Mutating a minibinder against a Moraxella DUF5666 domain-containing protein

Target sequence, possibly a single domain of the full protein: MSVTNAPKPTEQATIDTAQPSKVAPSEPSVFVVYSTNRRAEGNAALYTGTLNAKNGCLYIDDLLIVVTGLYVDWQNEPFWIGNNHGEKFALGDKVSVGGSQSNYDGYLANNIINIPNCKAEKVWLTIGIDKSFL

Starting minibinder, 82 residues: DLPGQFEFVRDPREFRRVLRRNRAVVDRYGLSGRVEAVYVLGERAIFVVPVDDDFVDAYAVDENGNVRIRRASRSVFPYRAR

Predicted complex (target, then binder):
Amino acid sequence: MSVTNAPKPTEQATIDTAQPSKVAPSEPSVFVVYSTNRRAEGNAALYTGTLNAKNGCLYIDDLLIVVTGLYVDWQNEPFWIGNNHGEKFALGDKVSVGGSQSNYDGYLANNIINIPNCKAEKVWLTIGIDKSFL
Amino acid sequence: DLPGQFEFVRDPREFRRVLRRNRAVVDRYGLSGRVEAVYVLGERAIFVVPVDDDFVDAYAVDENGNVRIRRASRSVFPYRAR
Repeated sequence: MSVTNAPKPTEQATIDTAQPSKVAPSEPSVFVVYSTNRRAEGNAALYTGTLNAKNGCLYIDDLLIVVTGLYVDWQNEPFWIGNNHGEKFALGDKVSVGGSQSNYDGYLANNIINIPNCKAEKVWLTIGIDKSFL
Repeated sequence: DLPGQFEFVRDPREFRRVLRRNRAVVDRYGLSGRVEAVYVLGERAIFVVPVDDDFVDAYAVDENGNVRIRRASRSVFPYRAR
């Protein structure tokens, strides 16, 4: 009696777990734009800002991150971006990046790996990343 | 240039001028001869002092001479002296 019957909607169909897909949380995959030729040094500026995602793409404040340094690593899911000392950073973290600002133009577009969703007028060409020290 | 962006000082004369402008800090922390790079934003400066192959100490000096010191990865300061 207490049985069980009543409650299982086999139609759990429900099962469609599937549904769940939409349940896709609010955590989208984060695509990190990167240069086709990464290097150990270059560009002579430092900026501090907050990592964030917009349309599935990585930004520091309003600048699209473009990884250009050999010593920057990342993973799309679960997302992190970090340096070669094992420090890993997440969305919402305040970080310092070395490199330079650049306009997003046709020259840049021909030298990076991107996706259509990742748009910006200006980017940060990121040679290195660490915890914010400002 | 991006507001709030520090720039590496490439000109040796400007390098010396920034150190001279911040002489009190240089003397207080014994930085003479130890600074491998200087980054500036207006009156603010960062003096980069080598620690080892992987790290530097960054001396961030504000316009009032207040100093914050932080060990940082060399990769955020991609130009290395010498």

The site is made largely of beta strands. The binder's first strand pairs with the target, Phe6 and Phe8 making backbone hydrogen bonds to target Leu46 and Ala44, while binder Leu2 and Gln5 lie against target Trp124. Further along the binder, Ser73 hydrogen-bonds to target His85 and Asp130, and the following loop covers target Tyr71, Ile127, Ile129 and Phe133.

All structures and binding outcomes here are computed, and none has been measured. Each round mutates the template, the best design so far, and is compared with it. Mutations carry forward only when the variant outperforms the template.

Round 1, p.Leu2Asn, gives a predicted loss. Leu2, in the binder's N-terminal loop, rests against target Tyr47, Leu63, Gln101 and Trp124. Asparagine keeps Tyr47 and hydrogen-bonds to Gln101 but leaves Leu63 and Trp124, and binder Arg70 loses its bond to the backbone of target Ser132. The new polar contact probably does not repay the lost nonpolar ones.

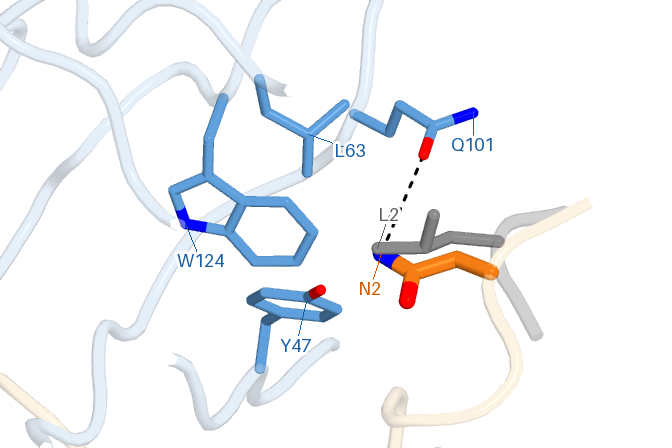
The p.Leu2Asn mutation, with the old side chain in gray, the new one in orange, and target Tyr47, Leu63, Gln101 and Trp124 in blue. The close-ups each come from a single predicted structure, whose polar contacts are dashed; some don't hold up in repeat predictions, and the text doesn't count them.

Round 2, p.Pro3Ile/p.Gly4Glu, underperforms in silico. Binder Pro3 only grazes target Tyr47, whereas Ile3 settles onto Tyr47, Leu63, Gln101 and Trp124. Binder Leu2 gives up most of that same patch, so one hydrophobic residue seems merely to displace another. Glu4, like the glycine before it, hardly reaches the target.

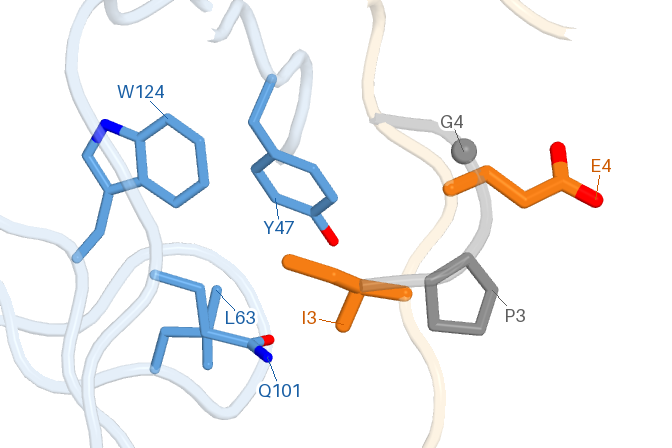
The p.Pro3Ile/p.Gly4Glu pair beside target Tyr47, Leu63, Gln101 and Trp124.

In round 3, p.Gln5His/p.Arg68Thr is expected to be a weaker binder. In the first strand, histidine meets target Ala45 and Trp124 just as glutamine does. In the fifth strand, the short threonine drops arginine's hydrogen bond to the backbone of target Leu134. Binder Leu2 also leaves Trp124, and these losses may outweigh a new backbone bond from binder Gly4 to target Thr48.

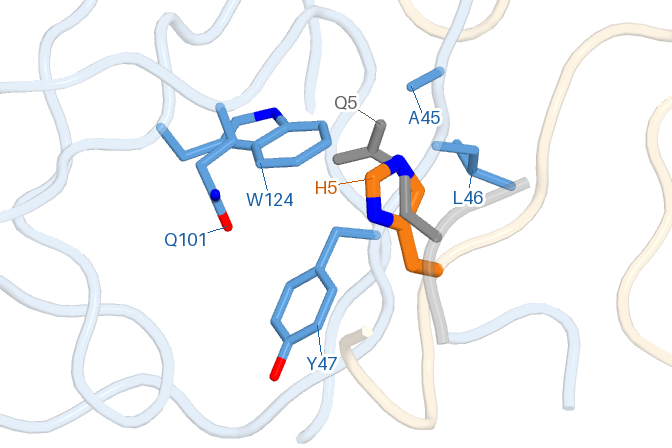
The p.Gln5His mutation with target Ala45, Tyr47 and Trp124.

Round 4 tries p.Phe8Leu/p.Arg68Trp, for a predicted loss. Binder Leu8 still touches target Ala44 but lacks phenylalanine's backbone bond to it, and Trp68 finds no lasting contact to replace the bond to target Leu134. Binder Tyr39 picks up a bond to the Ala44 backbone. Frayed strand pairing is a plausible cost, though neither mutation is tested alone.

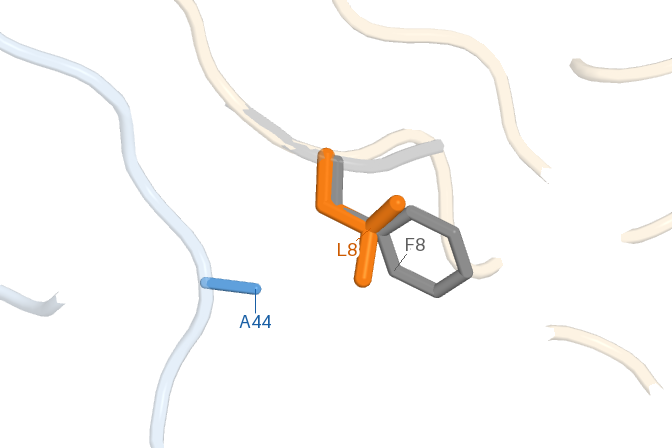
The p.Phe8Leu mutation next to target Ala44.

Round 5, p.Gln5Leu/p.Ser73Met, brings a large predicted gain and becomes the template. Binder Leu5 keeps target Trp124 and trades Ala45 for Tyr47, setting a nonpolar side chain against aromatic rings. In the fifth strand, Met73 gives up serine's hydrogen bond to target His85 and instead stretches across Asn83, His85 and Asp130, retaining the backbone bond to Asp130. Binder Gly4 gains a backbone bond to target Thr48, while binder Leu2 withdraws from target Gln101 and Trp124. Both new side chains plausibly bury more surface, and the credit cannot be divided between them.

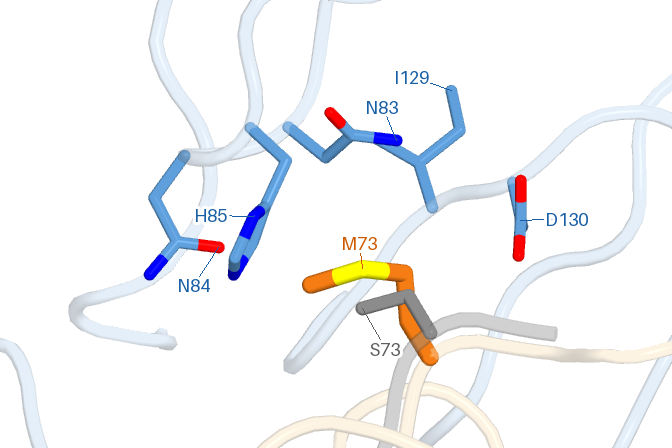
The p.Ser73Met mutation among target Asn83, His85 and Asp130.

Round 6, p.Glu7Leu, underperforms the new template in silico. This first-strand position is peripheral: glutamate just brushes target Ala44, and leucine brushes Ala44 and Ala45. Binder Val76 loses contact with target Leu46, but the local contacts do not explain the result.

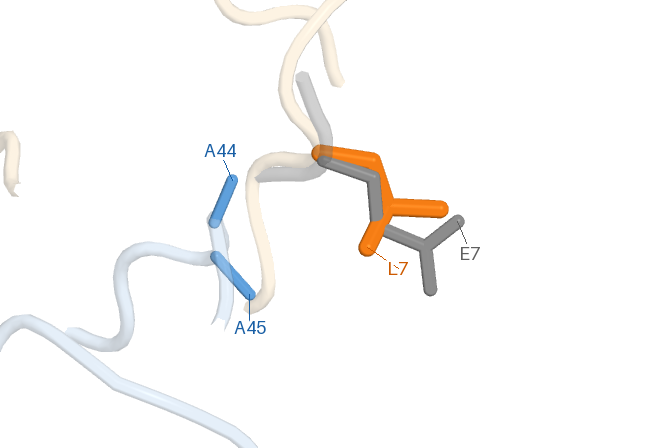
The p.Glu7Leu mutation near target Ala44 and Ala45.

In round 7, p.Met73Tyr/p.Tyr79Leu produces a large predicted loss. The mutations replace the methionine lying over target Asn83, His85 and Asp130 and a loop tyrosine touching target Ala44. The variant cannot be placed reliably on the target, so there are no new contacts to interpret.

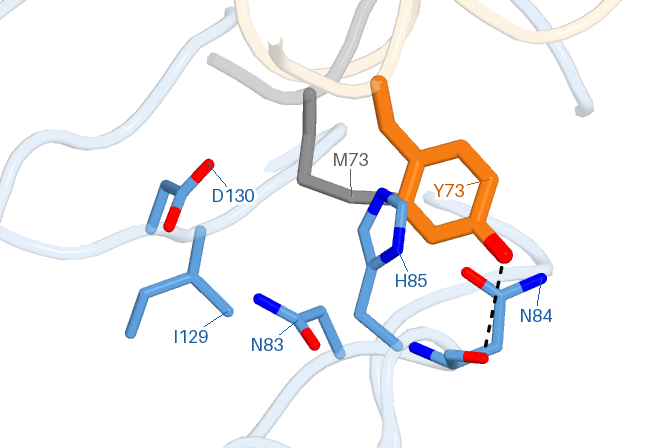
The p.Met73Tyr mutation with target Asn83, His85 and Asp130.

Round 8, p.Phe6Val/p.Pro78Tyr, is expected to bind more weakly. Binder Val6 preserves the backbone bond to target Leu46 and still touches Leu46 and Leu134, though with a smaller side chain. In the C-terminal loop, Tyr78 keeps target Ala44 but loses proline's contacts with Gly98 and Ile127. The backbone bond from binder Phe8 to Ala44 also goes. Either mutation could be loosening the fit.

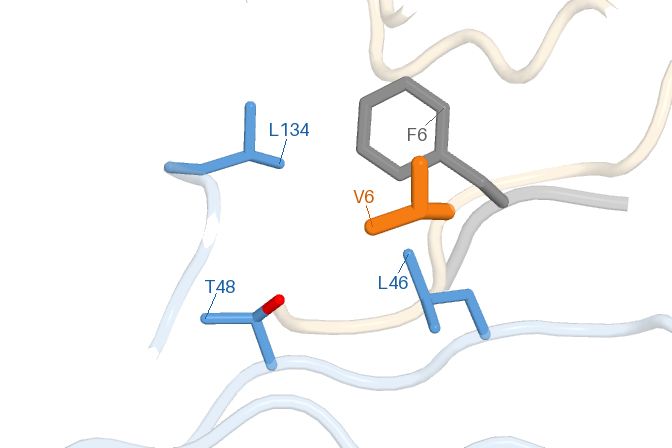
The p.Phe6Val mutation with target Leu46, Thr48 and Leu134.

Round 9, p.Gly4Tyr/p.Met73Tyr, underperforms by a wide margin in silico. Binder Tyr4 leans on target Tyr47 and Thr48 but forfeits glycine's backbone bond to Thr48. Tyr73 has the same partners as methionine, yet binder Phe55 loses target His85. Both variants carrying Tyr73 fare very poorly, which suggests that a rigid ring fits here less well than a flexible chain, although each has a second mutation.

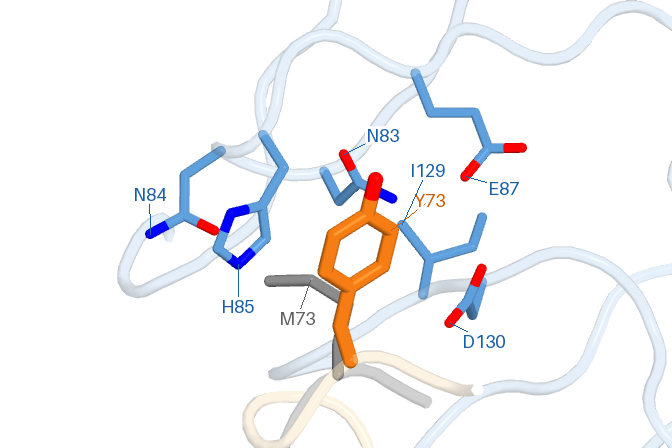
The p.Met73Tyr mutation with target Asn83, His85, Glu87 and Asp130.

Round 10, p.Gly4Asn/p.Asp54Arg, outperforms the template in silico, and both mutations carry forward. Binder Asn4 keeps the backbone bond to target Thr48 and adds packing against Thr48 and Leu134. Asparagine tolerates many of the backbone shapes open to glycine, which may let it add contact without upsetting the pairing. At binder loop position 54, aspartate's contact with target His85 gives way to a hydrogen bond from the longer arginine to the backbone of target Asn84. Either change, or both, could supply the gain.

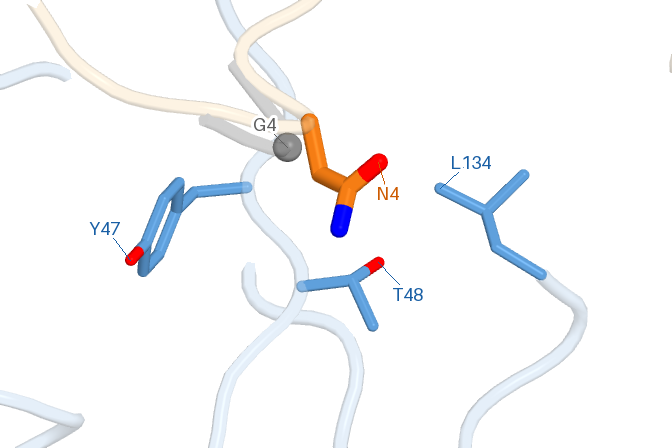
The p.Gly4Asn mutation beside target Tyr47, Thr48 and Leu134.

Round 11, p.Ala60Val, yields a predicted gain and becomes the template. Ala60, in the binder's fourth strand, has no persistent target contact, and valine only skims target Phe133 and Leu134. Elsewhere, the backbone of binder Arg71 bonds to target Lys131, and binder Leu5 and Ser75 reach target Ala45 and Tyr71, respectively. Valine favors beta strands, so it may act indirectly by firming up the binder's sheet.

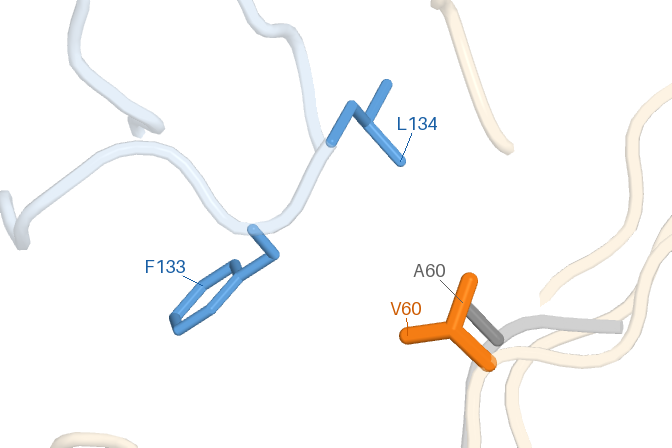
The p.Ala60Val mutation near target Phe133 and Leu134.

In round 12, p.Leu2Val is expected to be a much weaker binder. Binder Leu2 now rests only on target Tyr47, and the shorter valine fails to hold even that. Binder Leu5 also slips off target Ala45. Together with round 1, this suggests that position 2 needs reach as well as nonpolar character.

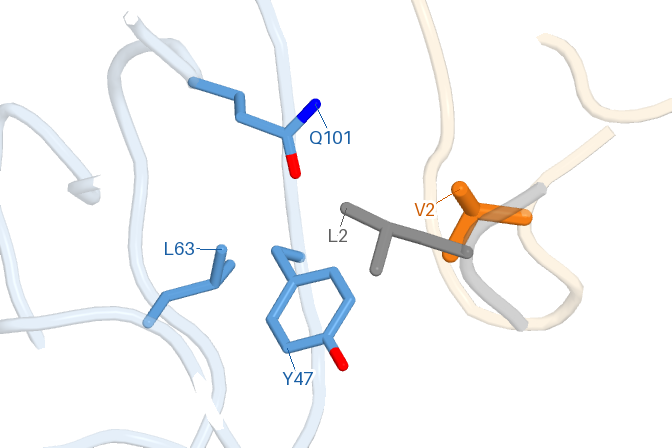
The p.Leu2Val mutation with target Tyr47, Leu63 and Gln101.

Round 13, p.Tyr39Phe, is a predicted loss. Tyr39, in the binder's second strand, lies against target Ala45 and Leu46, and without its hydroxyl the ring keeps only Ala45. Binder Tyr79 also leaves target Ala44. The hydroxyl makes no hydrogen bond to the target in this template, so it may help by extending or positioning the ring.

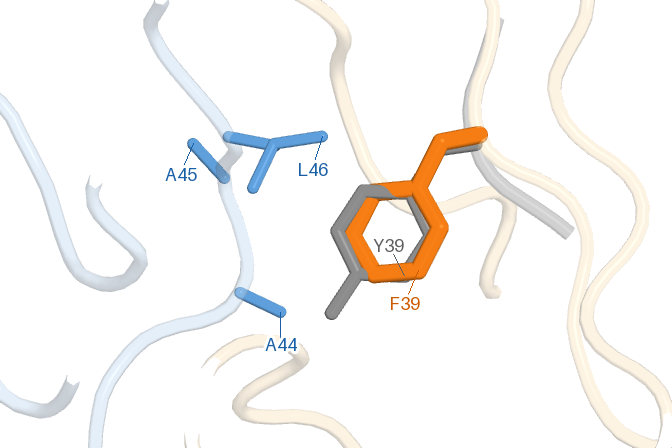
The p.Tyr39Phe mutation alongside target Ala44, Ala45 and Leu46.

Round 14, p.Ala72Leu, underperforms heavily in silico. Ala72, in the fifth strand, touches target Phe133, and leucine adds Asp130 and Lys131. However, binder Asn4 and Arg54 lose their hydrogen bonds to target Thr48 and Asn84. The extra bulk may shift the whole binder, gaining local contact at the expense of distant bonds.

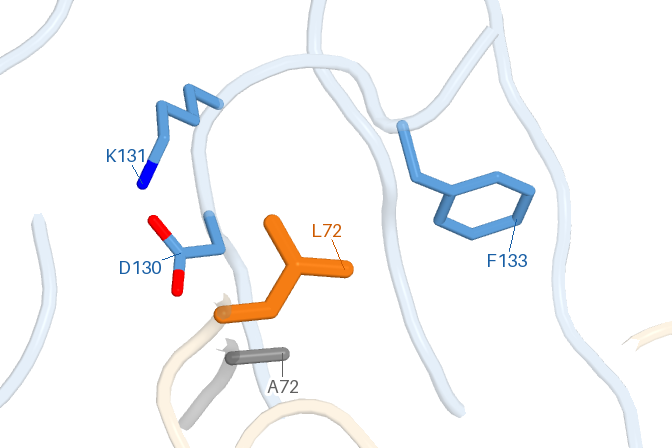
The p.Ala72Leu mutation with target Asp130, Lys131 and Phe133.

Round 15 tries p.Leu2His/p.Ser75Phe, and the predicted loss is large. Binder His2 keeps target Tyr47, adds Asp62 and Leu63, and hydrogen-bonds to Asp62 and Gln101. In the C-terminal loop, Phe75 spreads from serine's partner, target Tyr71, onto Asn83, His85 and Gly128. Meanwhile binder Phe55 loses His85 and Arg54 loses its bond to target Asn84. The new ring may be crowding a target loop that the binder already engages.

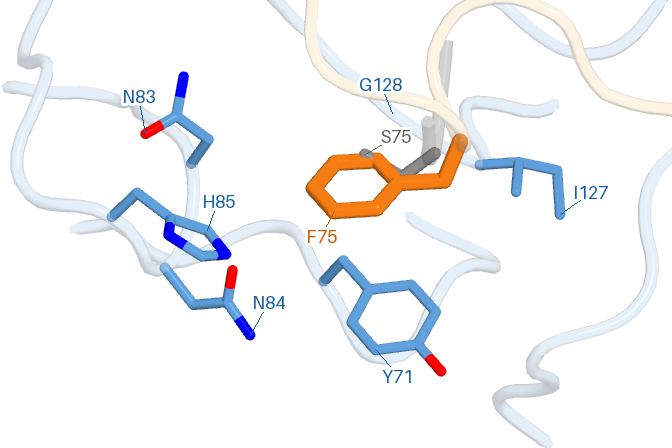
The p.Ser75Phe mutation among target Tyr71, Asn83, His85 and Gly128.

Round 16, p.Tyr39Leu/p.Ser75Val, is expected to bind far more weakly. Binder Leu39 scarcely reaches target Ala45 and Leu46, which tyrosine covers, and Val75 touches target Tyr71 much as serine does. The bond from binder Arg54 to target Asn84 disappears. Lost reach at position 39 would agree with round 13, but the branched valine could also strain its loop.

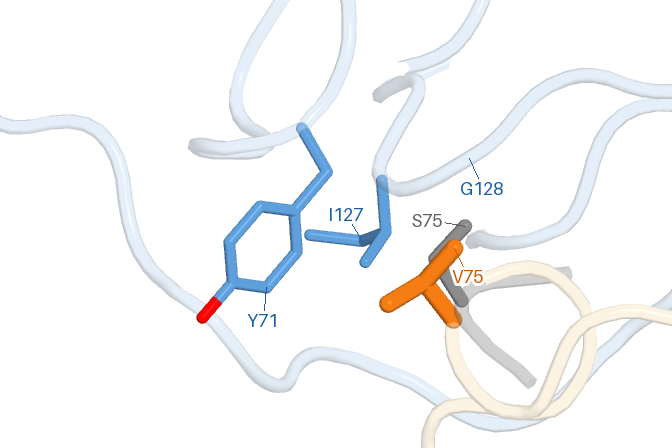
The p.Ser75Val mutation with target Tyr71, Ile127 and Gly128.

In round 17, p.Pro78Val underperforms in silico. Binder Pro78 sits on target Ile127, whereas valine contacts target Glu41, a less natural partner for a nonpolar group. Binder Tyr39 gains a bond to the backbone of target Ala44 while binder Phe8 loses its own. Round 8 shows the same exchange, so proline may hold the loop in a shape compatible with the strand pairing.

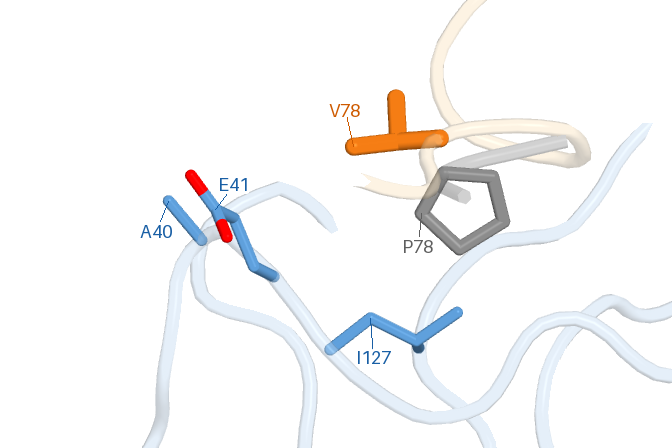
The p.Pro78Val mutation near target Ala40, Glu41 and Ile127.

Round 18, p.Met73Pro/p.Val76Ser, gives a large predicted loss. Binder Pro73 retains only target His85 and loses the backbone bond to Asp130, consistent with proline's lack of an amide hydrogen. Binder Ser76 hydrogen-bonds to Asp130 but abandons valine's contacts with target Leu46, Gly128 and Ile129. Both mutations remove nonpolar packing, and both may contribute.

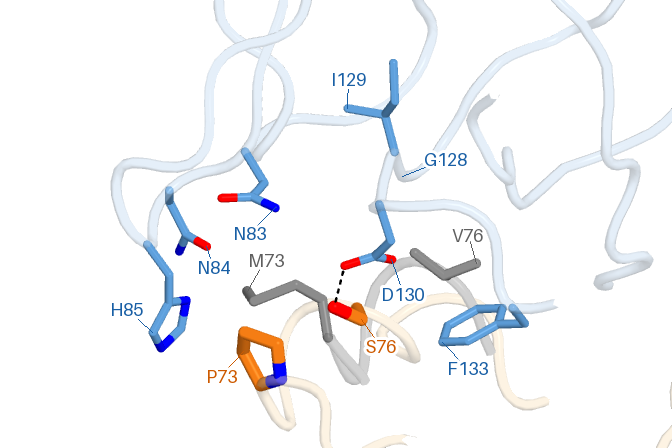
The p.Met73Pro/p.Val76Ser pair with target Asn83, His85, Gly128, Ile129 and Asp130.

The best design is the template from round 11, p.Gly4Asn/p.Gln5Leu/p.Asp54Arg/p.Ala60Val/p.Ser73Met. It far outperforms the starting design in silico, and its interface is predicted with confidence.

Final sequence: DLPNLFEFVRDPREFRRVLRRNRAVVDRYGLSGRVEAVYVLGERAIFVVPVDDRFVDAYVVDENGNVRIRRAMRSVFPYRAR

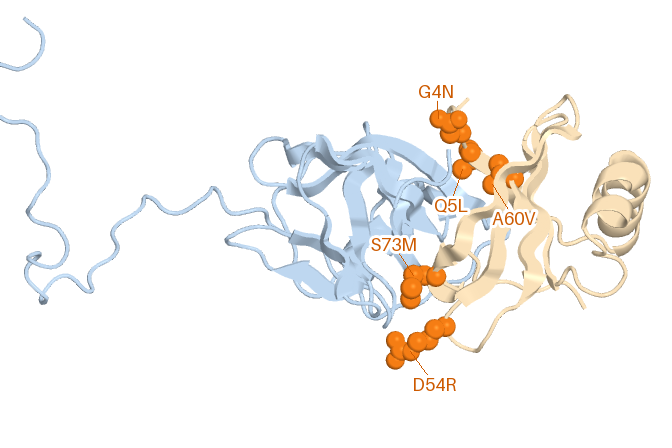
The whole final complex, with the target in pale blue, the binder in pale orange and the side chains that differ from the start as orange spheres.

For this target, the predictions favor a binder that pairs backbone to backbone with target Thr48, Leu46 and Ala44, here through Asn4, Phe6 and Phe8. Beside that pairing they favor leucines at binder positions 2 and 5, on the aromatic patch of target Tyr47 and Trp124, and a tyrosine at 39 that reaches target Ala45 and Leu46.

Across the rest of the site, they favor a flexible, nonpolar methionine at binder position 73, lying over target Asn83, His85 and Asp130 with its backbone free to bond. Around it the best design has a small Ala72 against target Phe133, a small Ser75, and nonpolar Val76, Phe77 and Pro78 covering target Leu46, Ile127, Ile129 and Phe133. Binder Arg54 reaches the backbone of target Asn84, and Val60 sits at the fringe of the interface. Of the retained mutations, only Val60 is tested alone.

The predictions disfavor shortening binder positions 2 and 39, enlarging Ala72 and replacing Pro78. With less certainty, since the mutations come in pairs, they also disfavor aromatic rings at 73 and 75, proline at 73 and serine at 76. Added local contact tends not to pay when it displaces a neighboring side chain or costs a backbone hydrogen bond.